Researcher: The target is a ricin B lectin domain-containing protein from Mycenaceae, possibly just one domain of it: MFPTTALLTASLLALASATPMRRQTTTPQCNPNFEGVAVSIIDNDVSWGVSPEQAGTVLDRDLFTQPLNATAHWHVEQTGSFPATYLVKEINHNNLVVATDVLNGGLLTLEEIDSTKSTQIWSISCDVCVQGAASAPNGGKFASGCHIRSAANELCADVQPAGTTLGVEPCGQTILQTWDFWTATSA

The starting design is a 63-residue minibinder: MSKEEKRRKVVEEMRREVAASGLSSSESGISELFRLFSRLYEEMLGQDGTFEEQKKDFLEAIQ

A model of the two together, with the target as the first chain:
Amino acid sequence: MFPTTALLTASLLALASATPMRRQTTTPQCNPNFEGVAVSIIDNDVSWGVSPEQAGTVLDRDLFTQPLNATAHWHVEQTGSFPATYLVKEINHNNLVVATDVLNGGLLTLEEIDSTKSTQIWSISCDVCVQGAASAPNGGKFASGCHIRSAANELCADVQPAGTTLGVEPCGQTILQTWDFWTATSA
Amino acid sequence: MSKEEKRRKVVEEMRREVAASGLSSSESGISELFRLFSRLYEEMLGQDGTFEEQKKDFLEAIQ
């Protein structure tokens, strides 16, 4: 009886230790270096998009075969914290940042920058960082396999299960949480 | 092979894959085709390919 219980206990411990380990920690992670370069945030045919470019706007996926005519470029800026954290600033309005709207299901929205709000702060860790963005080819990929995690609640940026909106979900649930960063061509 | 020759070869290979696949023009079918194309593109062009070139070449391949 107790050997069987001990086996179950060992299985539960393995499941508990698997929560951070099996999905996240078996490969060294890196933090991308954006160096003030405008970027696109892309998974396959999906990019982060927004239209109109104003406070309160919910981010949508911009699918290039069915475009929303949305702006899909960003300035991602380190906050200066250690470990590294980031603001995701709209390319044309650097006073507007991506936040998770915790009162609206965690949807990604543009907000006026507010240094007191952890909902505007992101951790970005990647499987591969080839070089800093300023050294990357124009229009080239320089970071891949990235999770973009909210400092407010540790949830990961994701495509919502239905519709076109972006939001946050528990990390490691879908392949749609792994984003690549490409340098943007000049607008 | 030049970058342009590599791009043309990937487009031609993708046209053969589209003809063989029977995948639909639905949103999910297009996404699956683009995921395949992205793999072919990376194998042929490596870091030389840009996302804008990849989009343009994919749209040519599936027309």

Where does it sit?

Modeller: Its second and third helices and the loop between them face target strand residues such as I42, R61, L63 and W182, and loop residues such as N44, D45, F64, T65 and G139. All structures and binding effects here are computed predictions, not experimental measurements. Each candidate is compared with the incumbent, the best design so far.

Researcher: Binder E27, in helix 2, forms a salt bridge with target R61 and rests against L63. What does E27→W do?

Modeller: It ranks about the same, and the incumbent stays. Tryptophan trades those contacts for a hydrogen bond to target Q66, so the salt bridge appears replaceable.

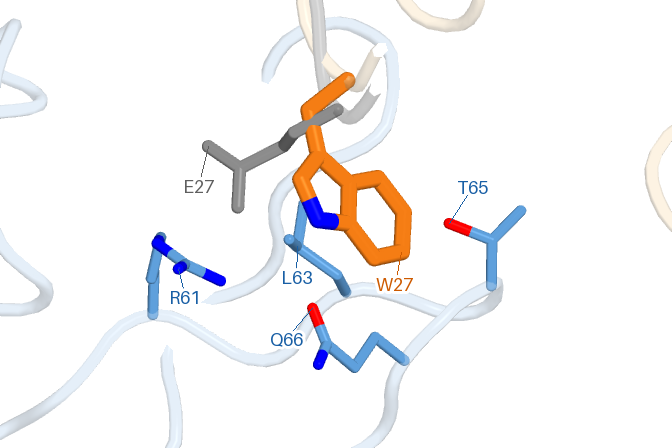
E27→W near target R61, L63 and Q66, with the old side chain gray, the new one orange and target residues blue. The close-ups each come from a single predicted structure, whose polar contacts are dashed; the text follows the consensus of the predictions, so the two can differ.

Researcher: And E27→D, keeping the charge that pairs with target R61?

Modeller: That ranks far worse, with no reliable placement on the target. Aspartate is one carbon shorter and less suited to helices. Since tryptophan is tolerated, reach may matter more than charge here.

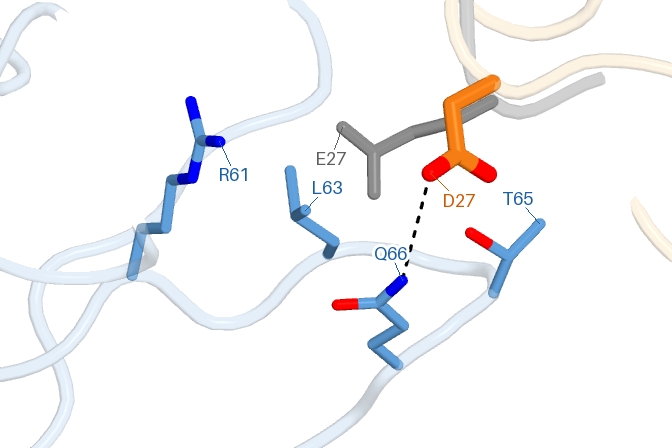
E27→D beside target R61, L63 and Q66.

Researcher: Binder S31 hydrogen-bonds to target N44 and D45, while L59, in helix 3, lies against target F64. What about S31→D/L59→Q?

Modeller: The pair is predicted to bind much more weakly, and its pose is uncertain. Aspartate could repel D45, and glutamine puts a polar group against an aromatic ring, but the two effects cannot be separated.

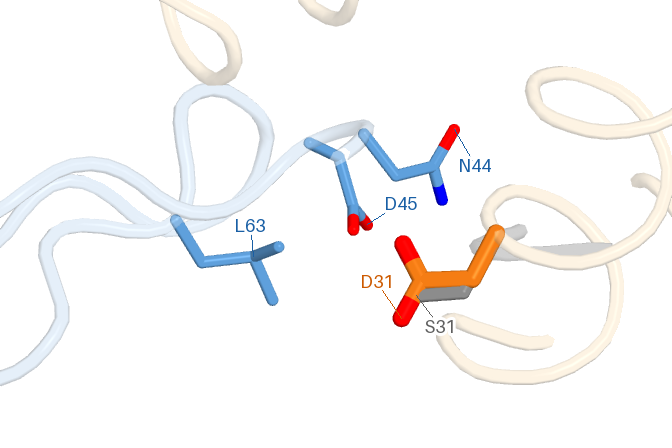
S31→D near target N44 and D45, overlaid on the incumbent's pose.

Researcher: F34, in binder helix 2, packs against target N44, D45 and F64. How does F34→V fare?

Modeller: Predicted affinity is far lower, and no convincing complex emerges. Valine is hydrophobic too, but probably too small to span those three residues.

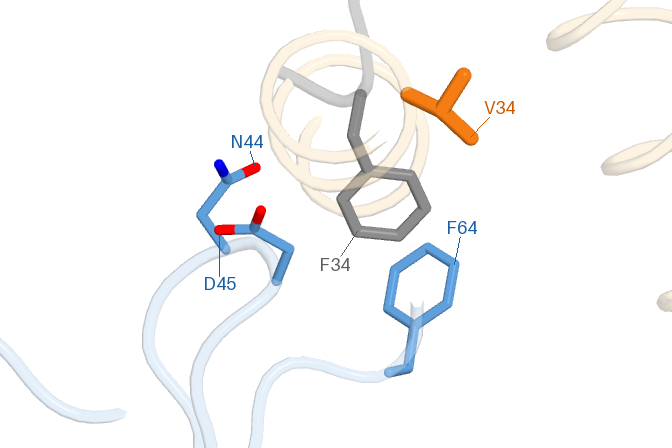
F34→V by target N44, D45 and F64, placed on the incumbent's pose.

Researcher: Binder F58 and L59 both touch target F64 from helix 3. What happens with F58→L/L59→A?

Modeller: It ranks much worse, without a dependable pose. Both side chains shrink, which plausibly strips hydrophobic cover from F64, though neither can be blamed individually.

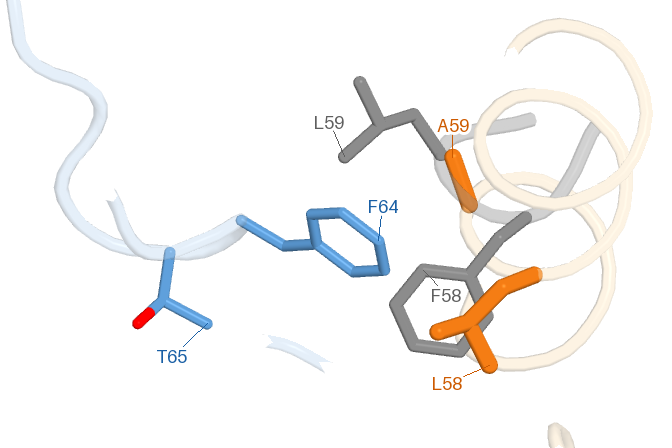
F58→L/L59→A next to target F64 and T65.

Researcher: Back at binder F34, against target N44, D45 and F64, what about F34→Y?

Modeller: It is expected to hurt. Tyrosine keeps all three contacts, so they don't explain the loss. Perhaps the added hydroxyl is awkward to accommodate without a hydrogen-bond partner.

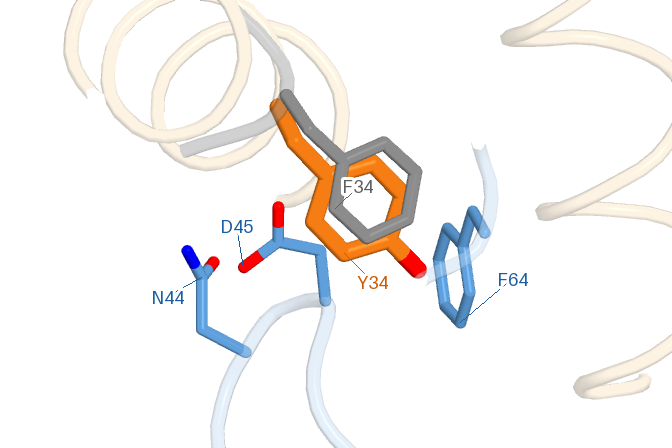
F34→Y among target N44, D45 and F64.

Researcher: Does F58→H alter things where the binder's ring meets target F64?

Modeller: It ranks worse, and the binding geometry becomes unclear. Histidine is aromatic but smaller and more polar, so it likely makes a poorer partner for F64.

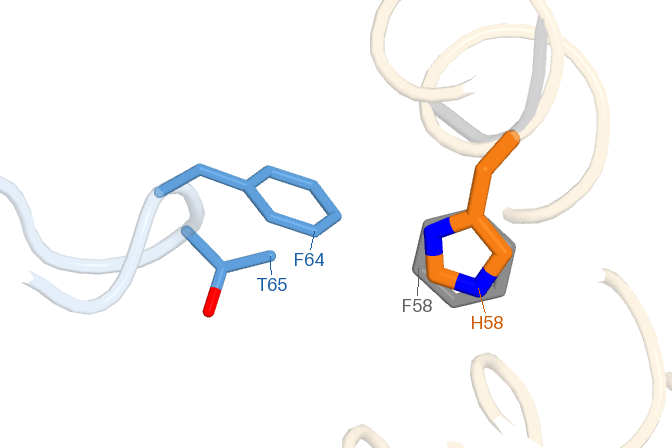
F58→H near target F64 and T65, superposed on the incumbent's pose.

Researcher: What if F34→Q puts an amide in place of the binder ring touching target N44, D45 and F64?

Modeller: Binding is predicted to be far weaker, with no trustworthy pose. Together with valine and tyrosine, this suggests the position needs a large, wholly nonpolar ring, despite its polar neighbours.

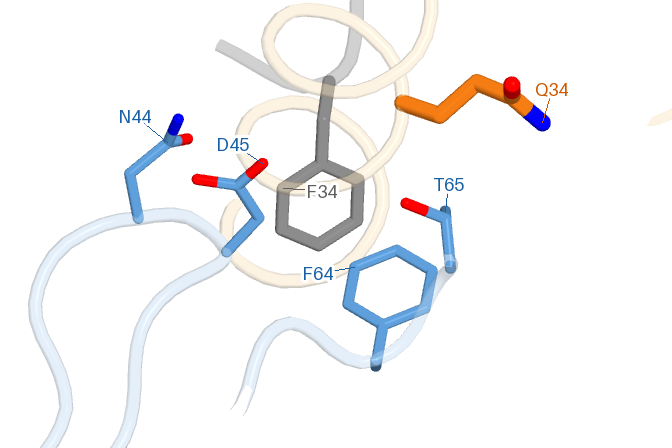
F34→Q by target N44, D45 and F64, laid onto the incumbent's pose.

Researcher: Binder Q54, in helix 3, only grazes target W182. What does Q54→T do?

Modeller: It ranks far worse and has no settled pose. So slight a contact hardly explains that. Threonine branches at its beta carbon, next to the backbone, and may destabilize the helix.

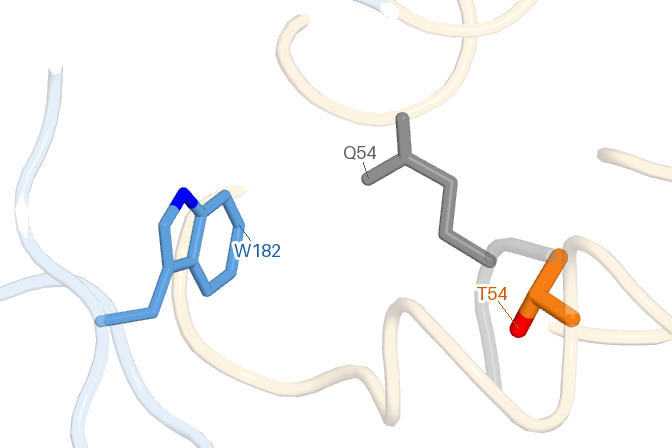
Q54→T near target W182, overlaid on the incumbent's pose.

Researcher: R35, in binder helix 2, has a backbone hydrogen bond with target N44 and packs against it. And R35→Q?

Modeller: Predicted affinity is lower. Glutamine merely brushes target N44 and I175, and the hydrogen bond is gone. Arginine's length probably helps it hold that loop.

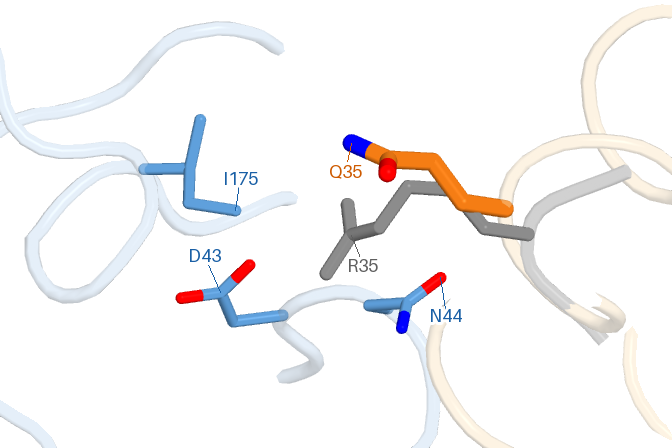
R35→Q beside target D43, N44 and I175.

Researcher: In helix 2, binder I30 leans on target T65, while binder M44 has no lasting target contact. How does I30→E/M44→Y rank?

Modeller: Far worse, and its placement is unresolved. A charge may disrupt the packing on T65, or tyrosine may disturb the binder's own fold. Either or both could be responsible.

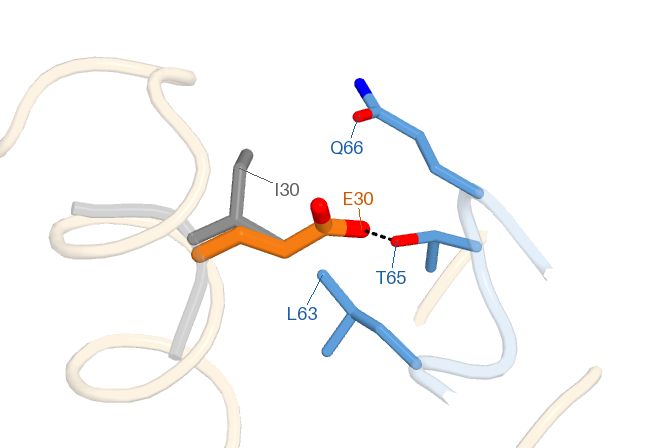
I30→E near target L63, T65 and Q66.

Researcher: What about L59→I alone, at the binder's contact with target F64?

Modeller: That is expected to hurt greatly, leaving no reliable pose. Isoleucine matches leucine's size but branches earlier, so shape or helix preference may matter. Both paired candidates that replace L59 also rank far worse, consistent with a need for leucine.

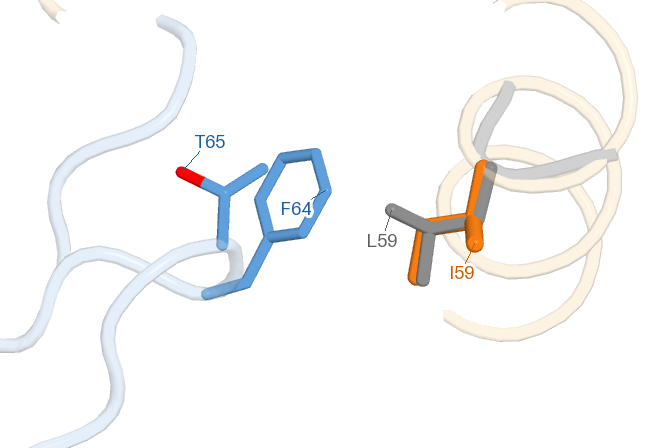
L59→I by target F64 and T65, placed on the incumbent's pose.

Researcher: Binder F51, in helix 3, packs against target I42 and W182, and its backbone hydrogen-bonds to the backbone of G139. What follows from F51→P?

Modeller: It is predicted to bind far more weakly, with no credible docked structure. Proline has no backbone NH to donate and little reach, so it could lose both the hydrogen bond and the packing.

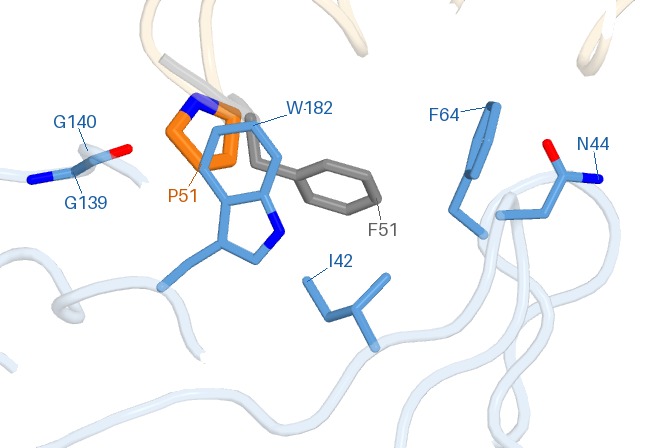
F51→P near target I42, G139 and W182, superposed on the incumbent's pose.

Researcher: And F51→M, at the same contacts with target I42, W182 and G139?

Modeller: It ranks better and becomes the incumbent. Methionine keeps the packing and the backbone bond, so the contacts alone don't explain the gain. Its flexible hydrophobic chain may fit more comfortably than a rigid ring.

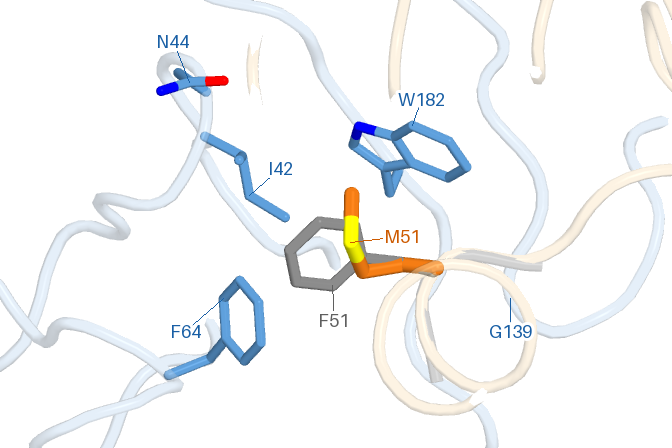
F51→M among target I42, G139 and W182.

Researcher: With M51 in place, binder K55 in helix 3 lies against target F64. What does K55→I do?

Modeller: Predicted affinity is much lower, and the pose is in doubt, so K55 stays. A long, flexible chain can lie along a ring while keeping its charged tip exposed, which short, branched isoleucine probably cannot mimic.

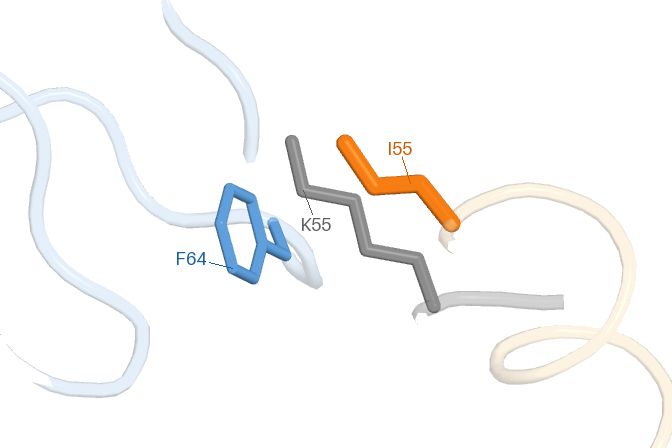
K55→I beside target F64.

Researcher: Binder L40, in helix 2, makes no consistent target contact, and loop residue Q47 touches target V130. What about L40→G/Q47→W?

Modeller: The pair is predicted to bind more tightly and joins M51 in the new incumbent. Binder W47 spreads across target V128, V130, K141, F142, A143 and S144, while G40 still has no steady contact. The broad tryptophan ring covering a largely nonpolar patch is a plausible cause, but no candidate separates the two substitutions.

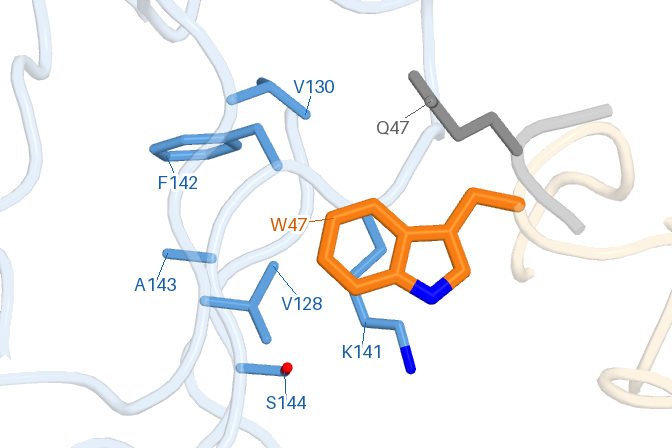
Q47→W against target V128, V130 and K141 through S144.

Researcher: Binder K55 still rests on target F64. How does K55→R fare?

Modeller: It is expected to help, and is carried forward. Arginine keeps the F64 contact and adds a hydrogen bond to target S47. Unlike isoleucine, it offers length and a polar tip, which probably lets it do both.

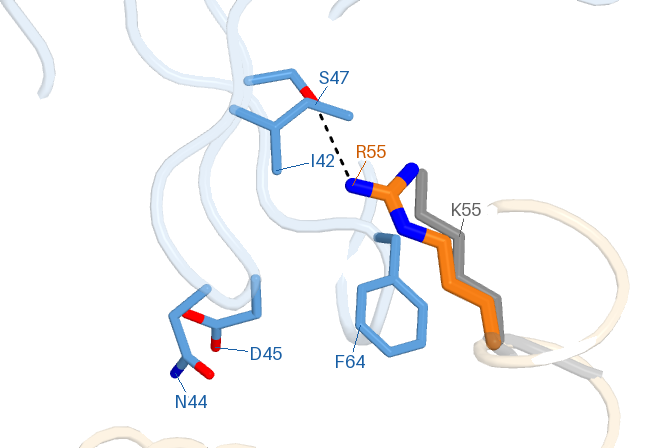
K55→R near target S47 and F64, with the previous binder laid onto the new pose.

Researcher: Binder E42, in helix 2, forms a salt bridge with target K141. What does E42→Q do?

Modeller: It ranks far worse, with no dependable pose, and the incumbent stands. Glutamine is similar in size but neutral, which suggests that the charge pairing matters here.

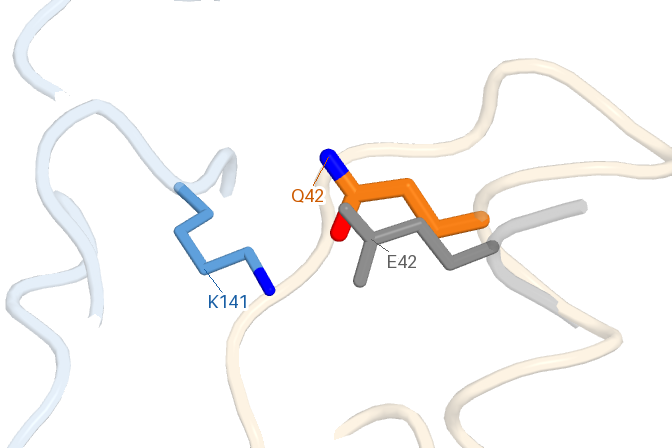
E42→Q by target K141, overlaid on the incumbent's pose.

Researcher: Which design is best overall?

Modeller: The one carrying L40→G/Q47→W/F51→M/K55→R: MSKEEKRRKVVEEMRREVAASGLSSSESGISELFRLFSRGYEEMLGWDGTMEEQRKDFLEAIQ

It ranks far better than the start, and its interface is predicted with confidence.

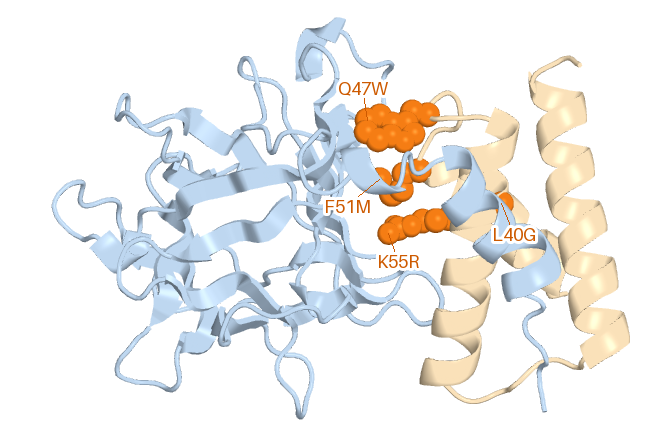
The final complex, with the target pale blue, the binder pale orange and side chains that differ from the start as orange spheres.

Researcher: So what does this target want from a binder?

Modeller: The predictions favor close packing around target F64, from binder F34, F58 and L59, with R55 also reaching target S47. They favor flexible, hydrophobic M51 against target I42 and W182, with its backbone bond to G139 intact. Binder W47 covers the patch around target V130 and F142, though its gain comes together with G40.

On the polar side, they favor binder R35 at target N44 and a negative charge at binder position 42 for target K141. Binder S31 hydrogen-bonds to target N44 and D45, but is never changed alone. Binder position 27 accepts either glutamate or tryptophan.

They disfavor smaller or more polar replacements for the binder's rings around F64, aspartate at 27, proline at 51, and beta-branched side chains at 54, 55 and 59 in helix 3. Even a conservative-looking substitution can carry a large predicted cost on this surface.